# Tuning a nanobody against the phosphatase YwlE

The starting nanobody sits against a mostly helical face of YwlE, a low molecular weight protein-tyrosine-phosphatase from Eubacteriales, using all three CDR loops and some framework. Every structure and binding change here is computed, and none is confirmed by measurement.

Target: MRILFVCTGNTCRSCMAEAIFNNICYIKGINAFSAGISIVKNSVASENAVKVLKEDFNIDLNGRKAVQLTEKMLKDNDLILTMTKCIKEIILSAFPNLHNKVYTLNEYIGSEEDIIDPYGGDFIVYKNTILQLKDSIILLIEKLKEDKGIF

Starting design: EVQLVESGGGVVQPGGSLRLSCAASGFTLSSYSMYWYRQAAGIERELIAYITSGGSTRYVDSVKGRFTISRDNSENTMYLQMNSLRAEDTGLYYCARPIDTYYGGRYTRDELFHWGQGTLVTVSS

Backbone model:
Amino acid sequence: MRILFVCTGNTCRSCMAEAIFNNICYIKGINAFSAGISIVKNSVASENAVKVLKEDFNIDLNGRKAVQLTEKMLKDNDLILTMTKCIKEIILSAFPNLHNKVYTLNEYIGSEEDIIDPYGGDFIVYKNTILQLKDSIILLIEKLKEDKGIF
Amino acid sequence: EVQLVESGGGVVQPGGSLRLSCAASGFTLSSYSMYWYRQAAGIERELIAYITSGGSTRYVDSVKGRFTISRDNSENTMYLQMNSLRAEDTGLYYCARPIDTYYGGRYTRDELFHWGQGTLVTVSS
Repeated sequence: MRILFVCTGNTCRSCMAEAIFNNICYIKGINAFSAGISIVKNSVASENAVKVLKEDFNIDLNGRKAVQLTEKMLKDNDLILTMTKCIKEIILSAFPNLHNKVYTLNEYIGSEEDIIDPYGGDFIVYKNTILQLKDSIILLIEKLKEDKGIF
Repeated sequence: EVQLVESGGGVVQPGGSLRLSCAASGFTLSSYSMYWYRQAAGIERELIAYITSGGSTRYVDSVKGRFTISRDNSENTMYLQMNSLRAEDTGLYYCARPIDTYYGGRYTRDELFHWGQGTLVTVSS
């Protein structure tokens, strides 16, 4: 099973979500990837995202290049999880036939909240974002375990 | 260090009510998302409810409308009010808090949390 996390630039929220999921997911055969709907070419994971992931998860994301979302990626992944409602709506506007596999992360787990955009914030803002992502990803893994009936 | 102590379990008839408590020490409860799990005999622990640090709550379908999670920040305590109890609600009830730091490798579900010892709820005639 392939899960794709999507944010705008793929240097903050979605790359942190990918890294956290792959680090803590205890279900075999599920892997996460991430992309941005509008990246800056050759951009890399933000300094604060790298720092917080190293501190909280011992994950080294330094130099990780942003990945541009493509139609092929939307087809190749089984579940598309966006950081915000706005991103979900942009994808579904262009690809309405994907409505059955594109959700916001938090709507998929039964929350109404979007993931807070840390852009322009200091390290403390990024710490708050990673805590929100950690909680949401723990719940995602529990939902995936229940829905797949693999237990 | 981090400790969670569940209490309030007991024997109750179908349709009855219980209120479980999770007393937290070693951390500020309102700074974390907090979780209720239950474990029936021969089954892994299952998530039933959670409350975010911001106070938003979520329930699995089997308990939605019957169970209410809440917290009292002055007592550093989380609660689970269980109403309209059914035989299938019988089990050991745990509160849980996510661990702070994750070091390398893939984890088991149980390794992602600090756990209490559990409190037993028995629903029988």

Numbering runs sequentially along each chain, not by an antibody scheme. Binder residues Y35, Y50, P98 and F113 cover target I138 and L139, while binder Y102 lies against target I24, F57 and K134. Each trial alters the best design so far and is compared with it; only improvements carry forward.

## Trial 1

Problem: What does R109→I/L112→F do in CDR3?

Solution: It is predicted to weaken binding. Both original side chains rest on target Y26, and L112 also meets target I24. The variant cannot be placed reliably, so its contacts offer no explanation.

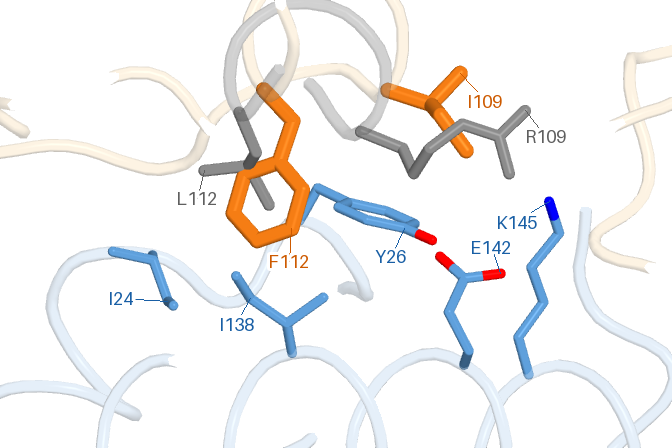
R109→I/L112→F near target I24, Y26 and K145, with old side chains gray, new ones orange and target residues blue. Only one of the repeated predictions is pictured each time, with dashes for its possible hydrogen bonds; the text counts only contacts that most of the models share.

## Trial 2

Problem: How does Y50→I/R109→L, spanning CDR2 and CDR3, fare?

Solution: It is predicted to be neutral. Although the pose shifts, the aliphatic replacements keep their predecessors' packing partners, target L139 and Y26 respectively.

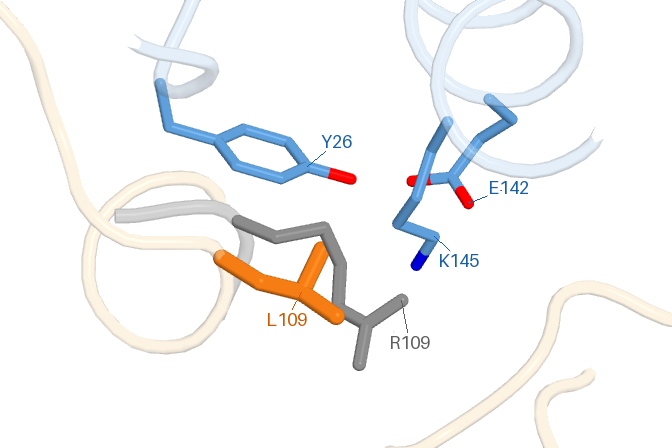
R109→L beside target Y26, E142 and K145.

## Trial 3

Problem: What follows from Y102→E in CDR3?

Solution: Computed binding drops sharply. Tyrosine packs among target I24, F57 and K134, with a backbone hydrogen bond to target D56. The variant has no dependable pose; a carboxylate probably suits these largely nonpolar surroundings poorly.

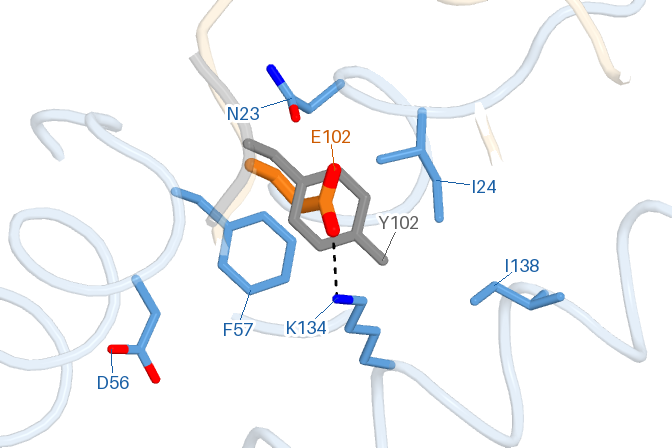
Y102→E among target I24, D56, F57 and K134.

## Trial 4

Problem: What about R58→F/P98→V, in CDR2 and CDR3?

Solution: Computed binding holds level. Phenylalanine gives up arginine's hydrogen bond to the target I109 backbone and only grazes the surface, while valine takes over proline's contact with target I138.

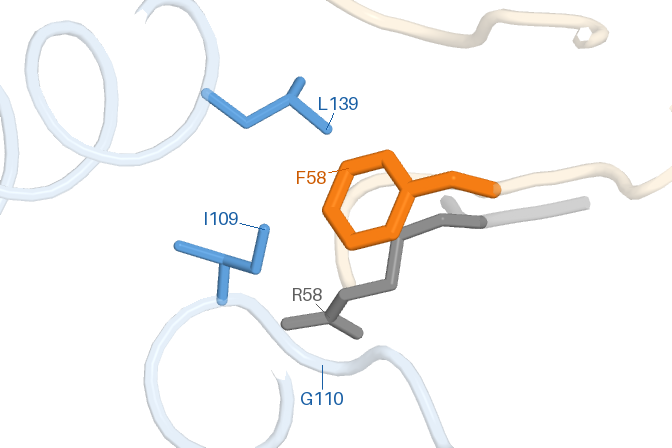
R58→F near target I109, G110 and L139.

## Trial 5

Problem: Does T108→F in CDR3 change anything?

Solution: The predicted effect is neutral. Either side chain merely brushes target Y26, so the ring finds little to bury.

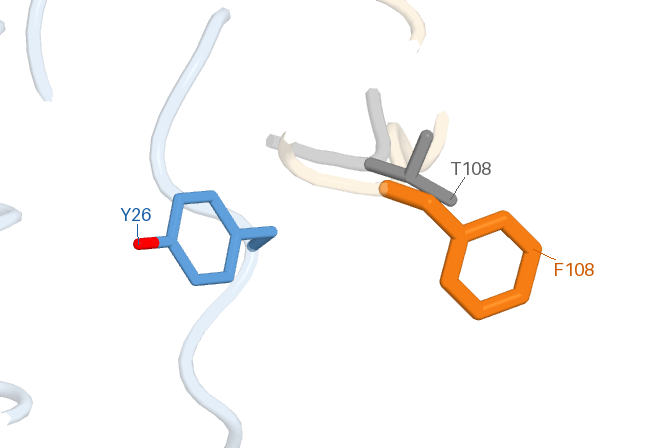
T108→F beside target Y26.

## Trial 6

Problem: What happens with Y35→M in CDR1?

Solution: It is predicted to be beneficial, and is kept. Tyrosine touches target I138 and L139, methionine only L139. However, binder S33, Y50 and Y102 gain packing on target L139, I109 and I138 respectively, suggesting that the slimmer, flexible side chain lets its neighbors settle.

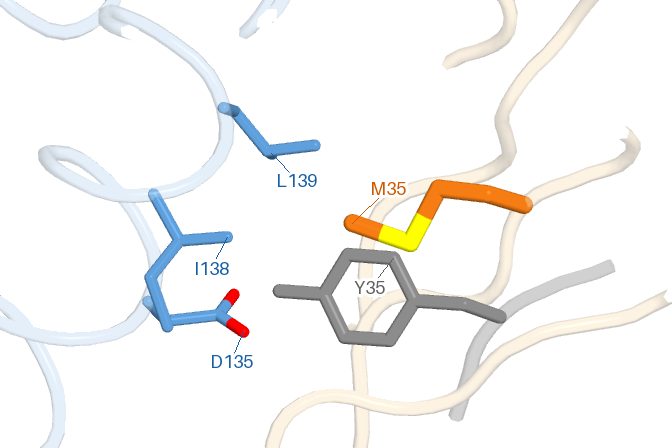
Y35→M against target D135, I138 and L139.

## Trial 7

Problem: How does CDR3 respond to I99→P/Y102→F?

Solution: Computed binding goes down. Binder 99 loses its backbone hydrogen bond to target K134, the pose shifts, and the ring at 102 retains only target I24. Proline, rigid and lacking an amide hydrogen, may distort the loop.

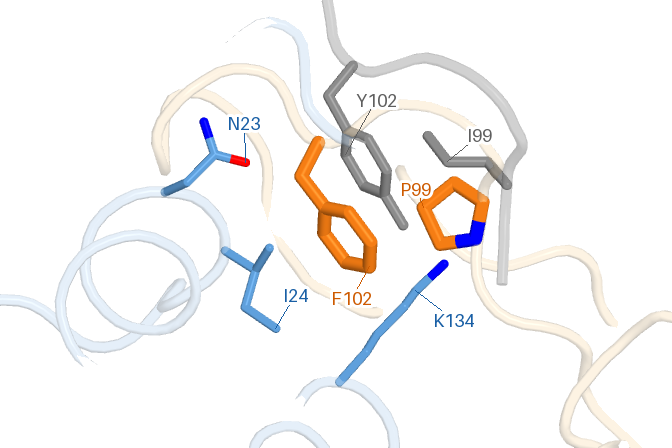
I99→P/Y102→F near target N23, I24 and K134, with the old binder laid onto the new pose.

## Trial 8

Problem: What does G54→S do in CDR2?

Solution: It scores about level with the best design so far. Glycine has no steady contact and serine just skims target S111 and E113, suggesting a peripheral position.

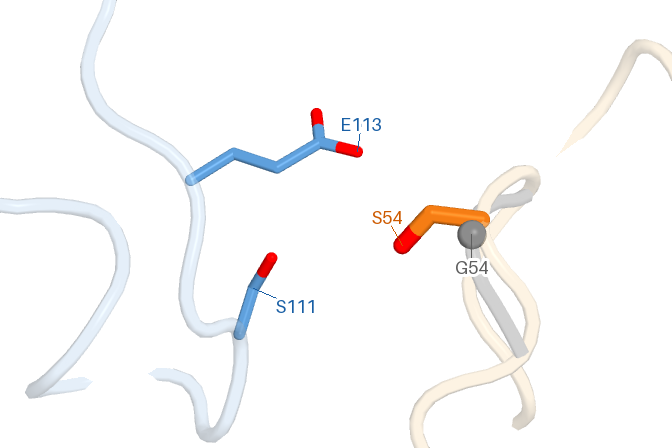
G54→S near target S111 and E113.

## Trial 9

Problem: How does I99→Y/Y102→F fare in CDR3?

Solution: It is predicted to strengthen binding, and both replacements stay. Y99 preserves the backbone bond to target K134, F102 keeps all of tyrosine's contacts, and binder Y103 gains packing on target D56. Neither replacement earns sole credit, but proline now looks the likelier culprit in trial 7.

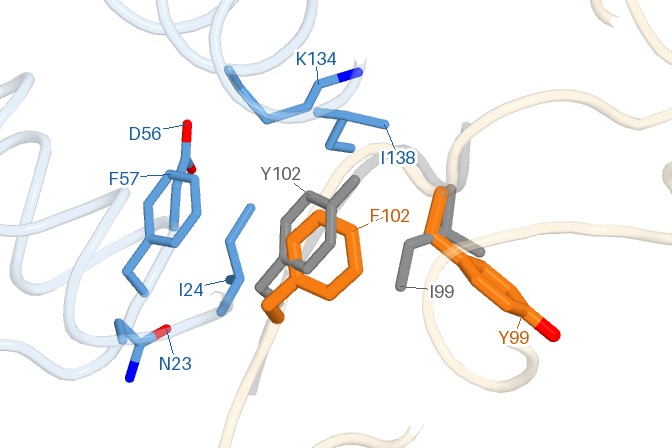
I99→Y/Y102→F among target I24, D56, F57 and K134.

## Trial 10

Problem: What comes of Y99→P/Y103→S in CDR3?

Solution: It is predicted to be strongly deleterious. Beforehand, Y99 bonds to target K134, while Y103 lies on target D56 and F57 and hydrogen-bonds to the E55 backbone. No trustworthy pose emerges afterward, so disruption of these contacts is only an inference.

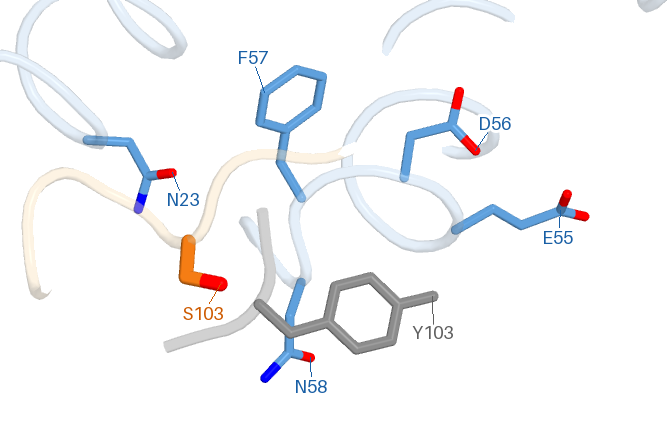
Y103→S near target E55, D56 and F57, with the variant laid onto the earlier pose.

## Trial 11

Problem: What about T101→E/Y103→L in the same loop?

Solution: Computed binding is essentially unchanged. Threonine's packing on target D56 gives way to a glutamate near that like charge. Leucine loses the bond to target E55 but still covers D56 and F57, hinting that packing matters more here.

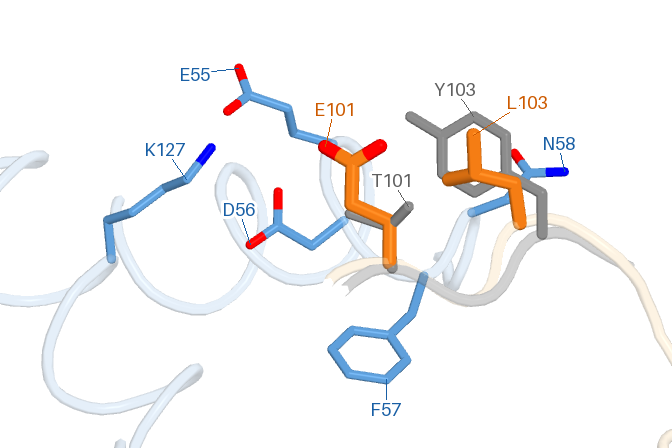
T101→E/Y103→L beside target E55, D56 and F57.

## Trial 12

Problem: What does S33→Y/F102→V do across CDR1 and CDR3?

Solution: It scores far below the best design so far. Y33 trades a hydrogen bond with target D135 for one with S136. Valine, shorter than phenylalanine, no longer reaches target K134 or I138. Either change could contribute.

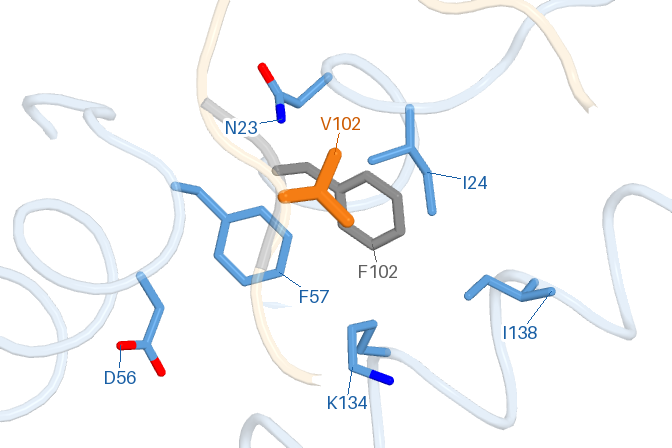
F102→V among target I24, F57, K134 and I138.

## Trial 13

Problem: How does CDR3 take Y107→L/L112→M?

Solution: The pair is expected to hurt. Leucine only grazes target I24, where tyrosine packs. Methionine keeps target Y26 and adds I138, which perhaps cannot offset the missing ring.

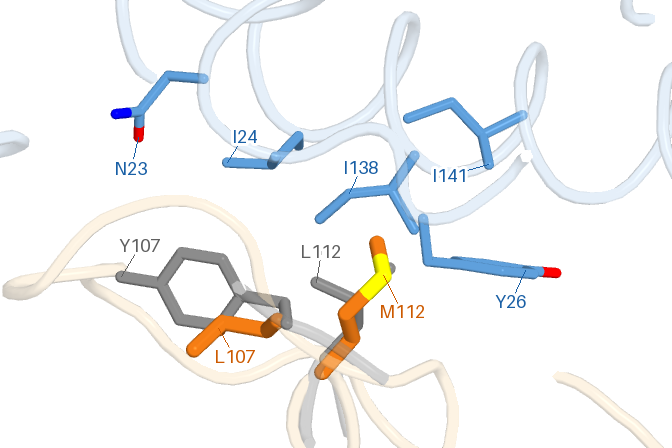
Y107→L/L112→M near target I24, Y26 and I138.

## Trial 14

Problem: What is the effect of P98→L/Y103→A in CDR3?

Solution: Computed binding falls. Leucine adds target K134 to proline's I138 contact, but alanine leaves target D56 and F57, retaining just a backbone bond, now to N58. Binder F102 also loses target K134 and I138, suggesting a loosened loop.

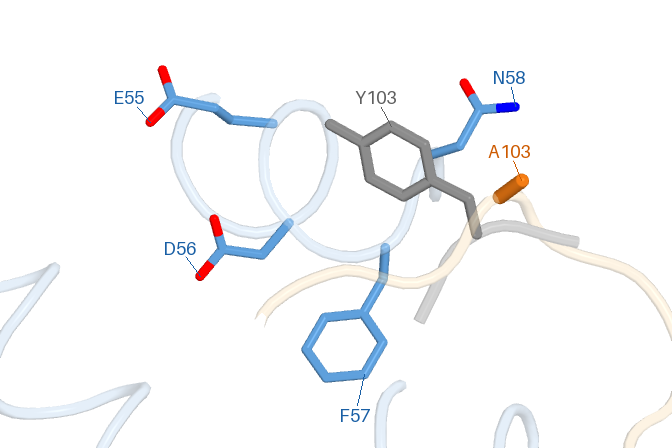
Y103→A beside target D56, F57 and N58.

## Trial 15

Problem: What happens with M35→Y/Y103→S, in CDR1 and CDR3?

Solution: It is predicted to be deleterious. Binder 35 still touches target L139, while serine swaps tyrosine's contacts for a backbone bond to target N58. Since this also reverses trial 6, serine cannot take sole blame.

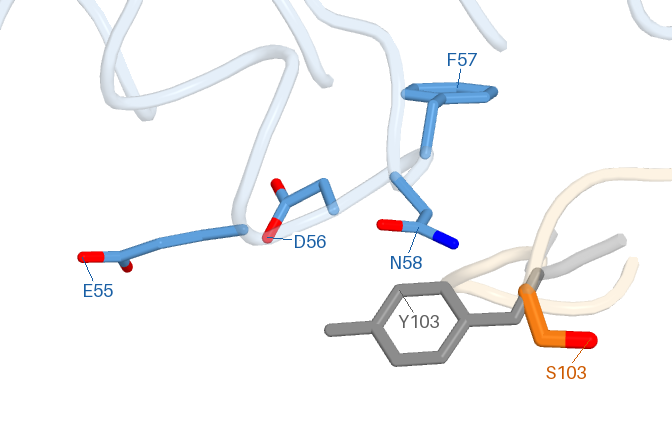
Y103→S beside target D56, F57 and N58.

## Trial 16

Problem: How does S56→G/R58→Y fare in CDR2?

Solution: Computed binding goes up, and both replacements are kept. Binder 56 remains marginal, near target G110. Where arginine only brushes target I109, tyrosine lies along target K143 and hydrogen-bonds to D147. Its ring and hydroxyl plausibly suit that pair, though glycine's flexibility may contribute.

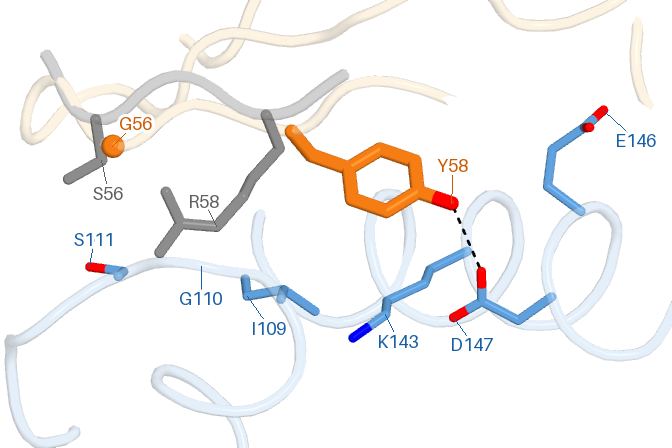
S56→G/R58→Y near target G110, K143 and D147.

## Trial 17

Problem: What does F102→I do in CDR3?

Solution: It is predicted to weaken binding. Isoleucine keeps target I24, F57 and K134 but loses I138 and the backbone bond to D56. Hydrophobicity alone apparently cannot replace the ring's reach and shape.

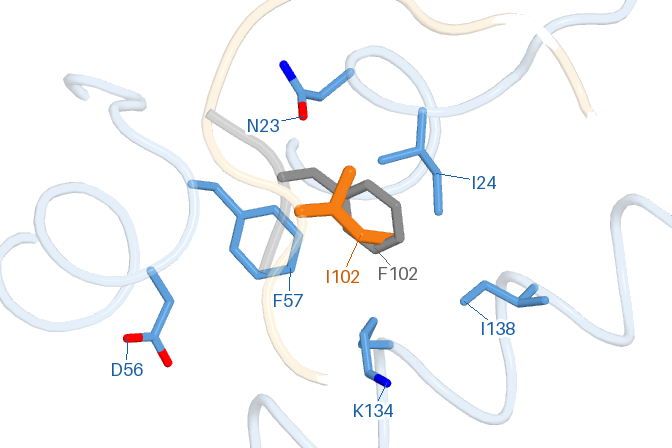
F102→I among target I24, D56, F57 and I138.

## Trial 18

Problem: What about R109→I alone in CDR3?

Solution: Computed binding falls steeply. Arginine lies against target Y26 and E142, isoleucine only against Y26. Lost reach or charge may matter, but incompletely explains the drop: leucine is tolerated in trial 2, in a different background and pose.

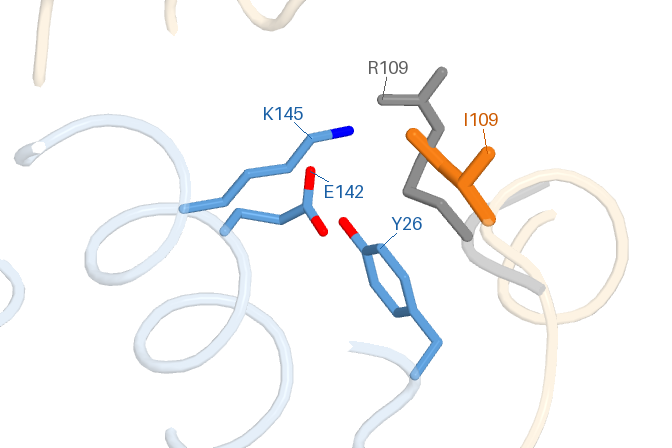
R109→I beside target Y26, E142 and K145.

## What this target wants

The overall best comes from trial 16 and carries Y35→M/S56→G/R58→Y/I99→Y/Y102→F. It scores far above the start, with moderate confidence in its predicted interface.

Final design: EVQLVESGGGVVQPGGSLRLSCAASGFTLSSYSMMWYRQAAGIERELIAYITSGGGTYYVDSVKGRFTISRDNSENTMYLQMNSLRAEDTGLYYCARPYDTFYGGRYTRDELFHWGQGTLVTVSS

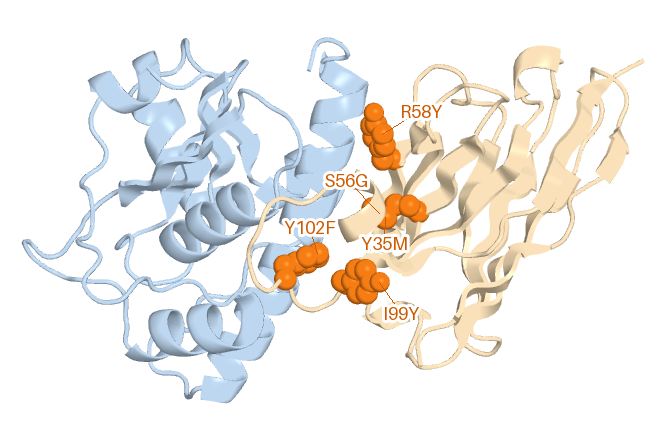
The final complex, with the target pale blue, the binder pale orange and side chains that differ from the start as orange spheres.

The predictions favor an aromatic ring at binder 102, spanning target I24, F57, K134 and I138, supported by backbone hydrogen bonds from binder 99 to target K134 and from binder 102 to target D56. They also favor methionine at binder 35 over target L139, and arginine at binder 109 against target Y26 and E142. Paired replacements suggest, less directly, tyrosine at binder 58 alongside glycine at 56, tyrosine at 99 and 107, and enough bulk at 103 to cover target D56 and F57.

On the binder, the predictions argue against glutamate or branched aliphatic side chains at 102 and isoleucine at 109. Proline at 99 and small residues at 103 also look unfavorable, though each appears only alongside another replacement.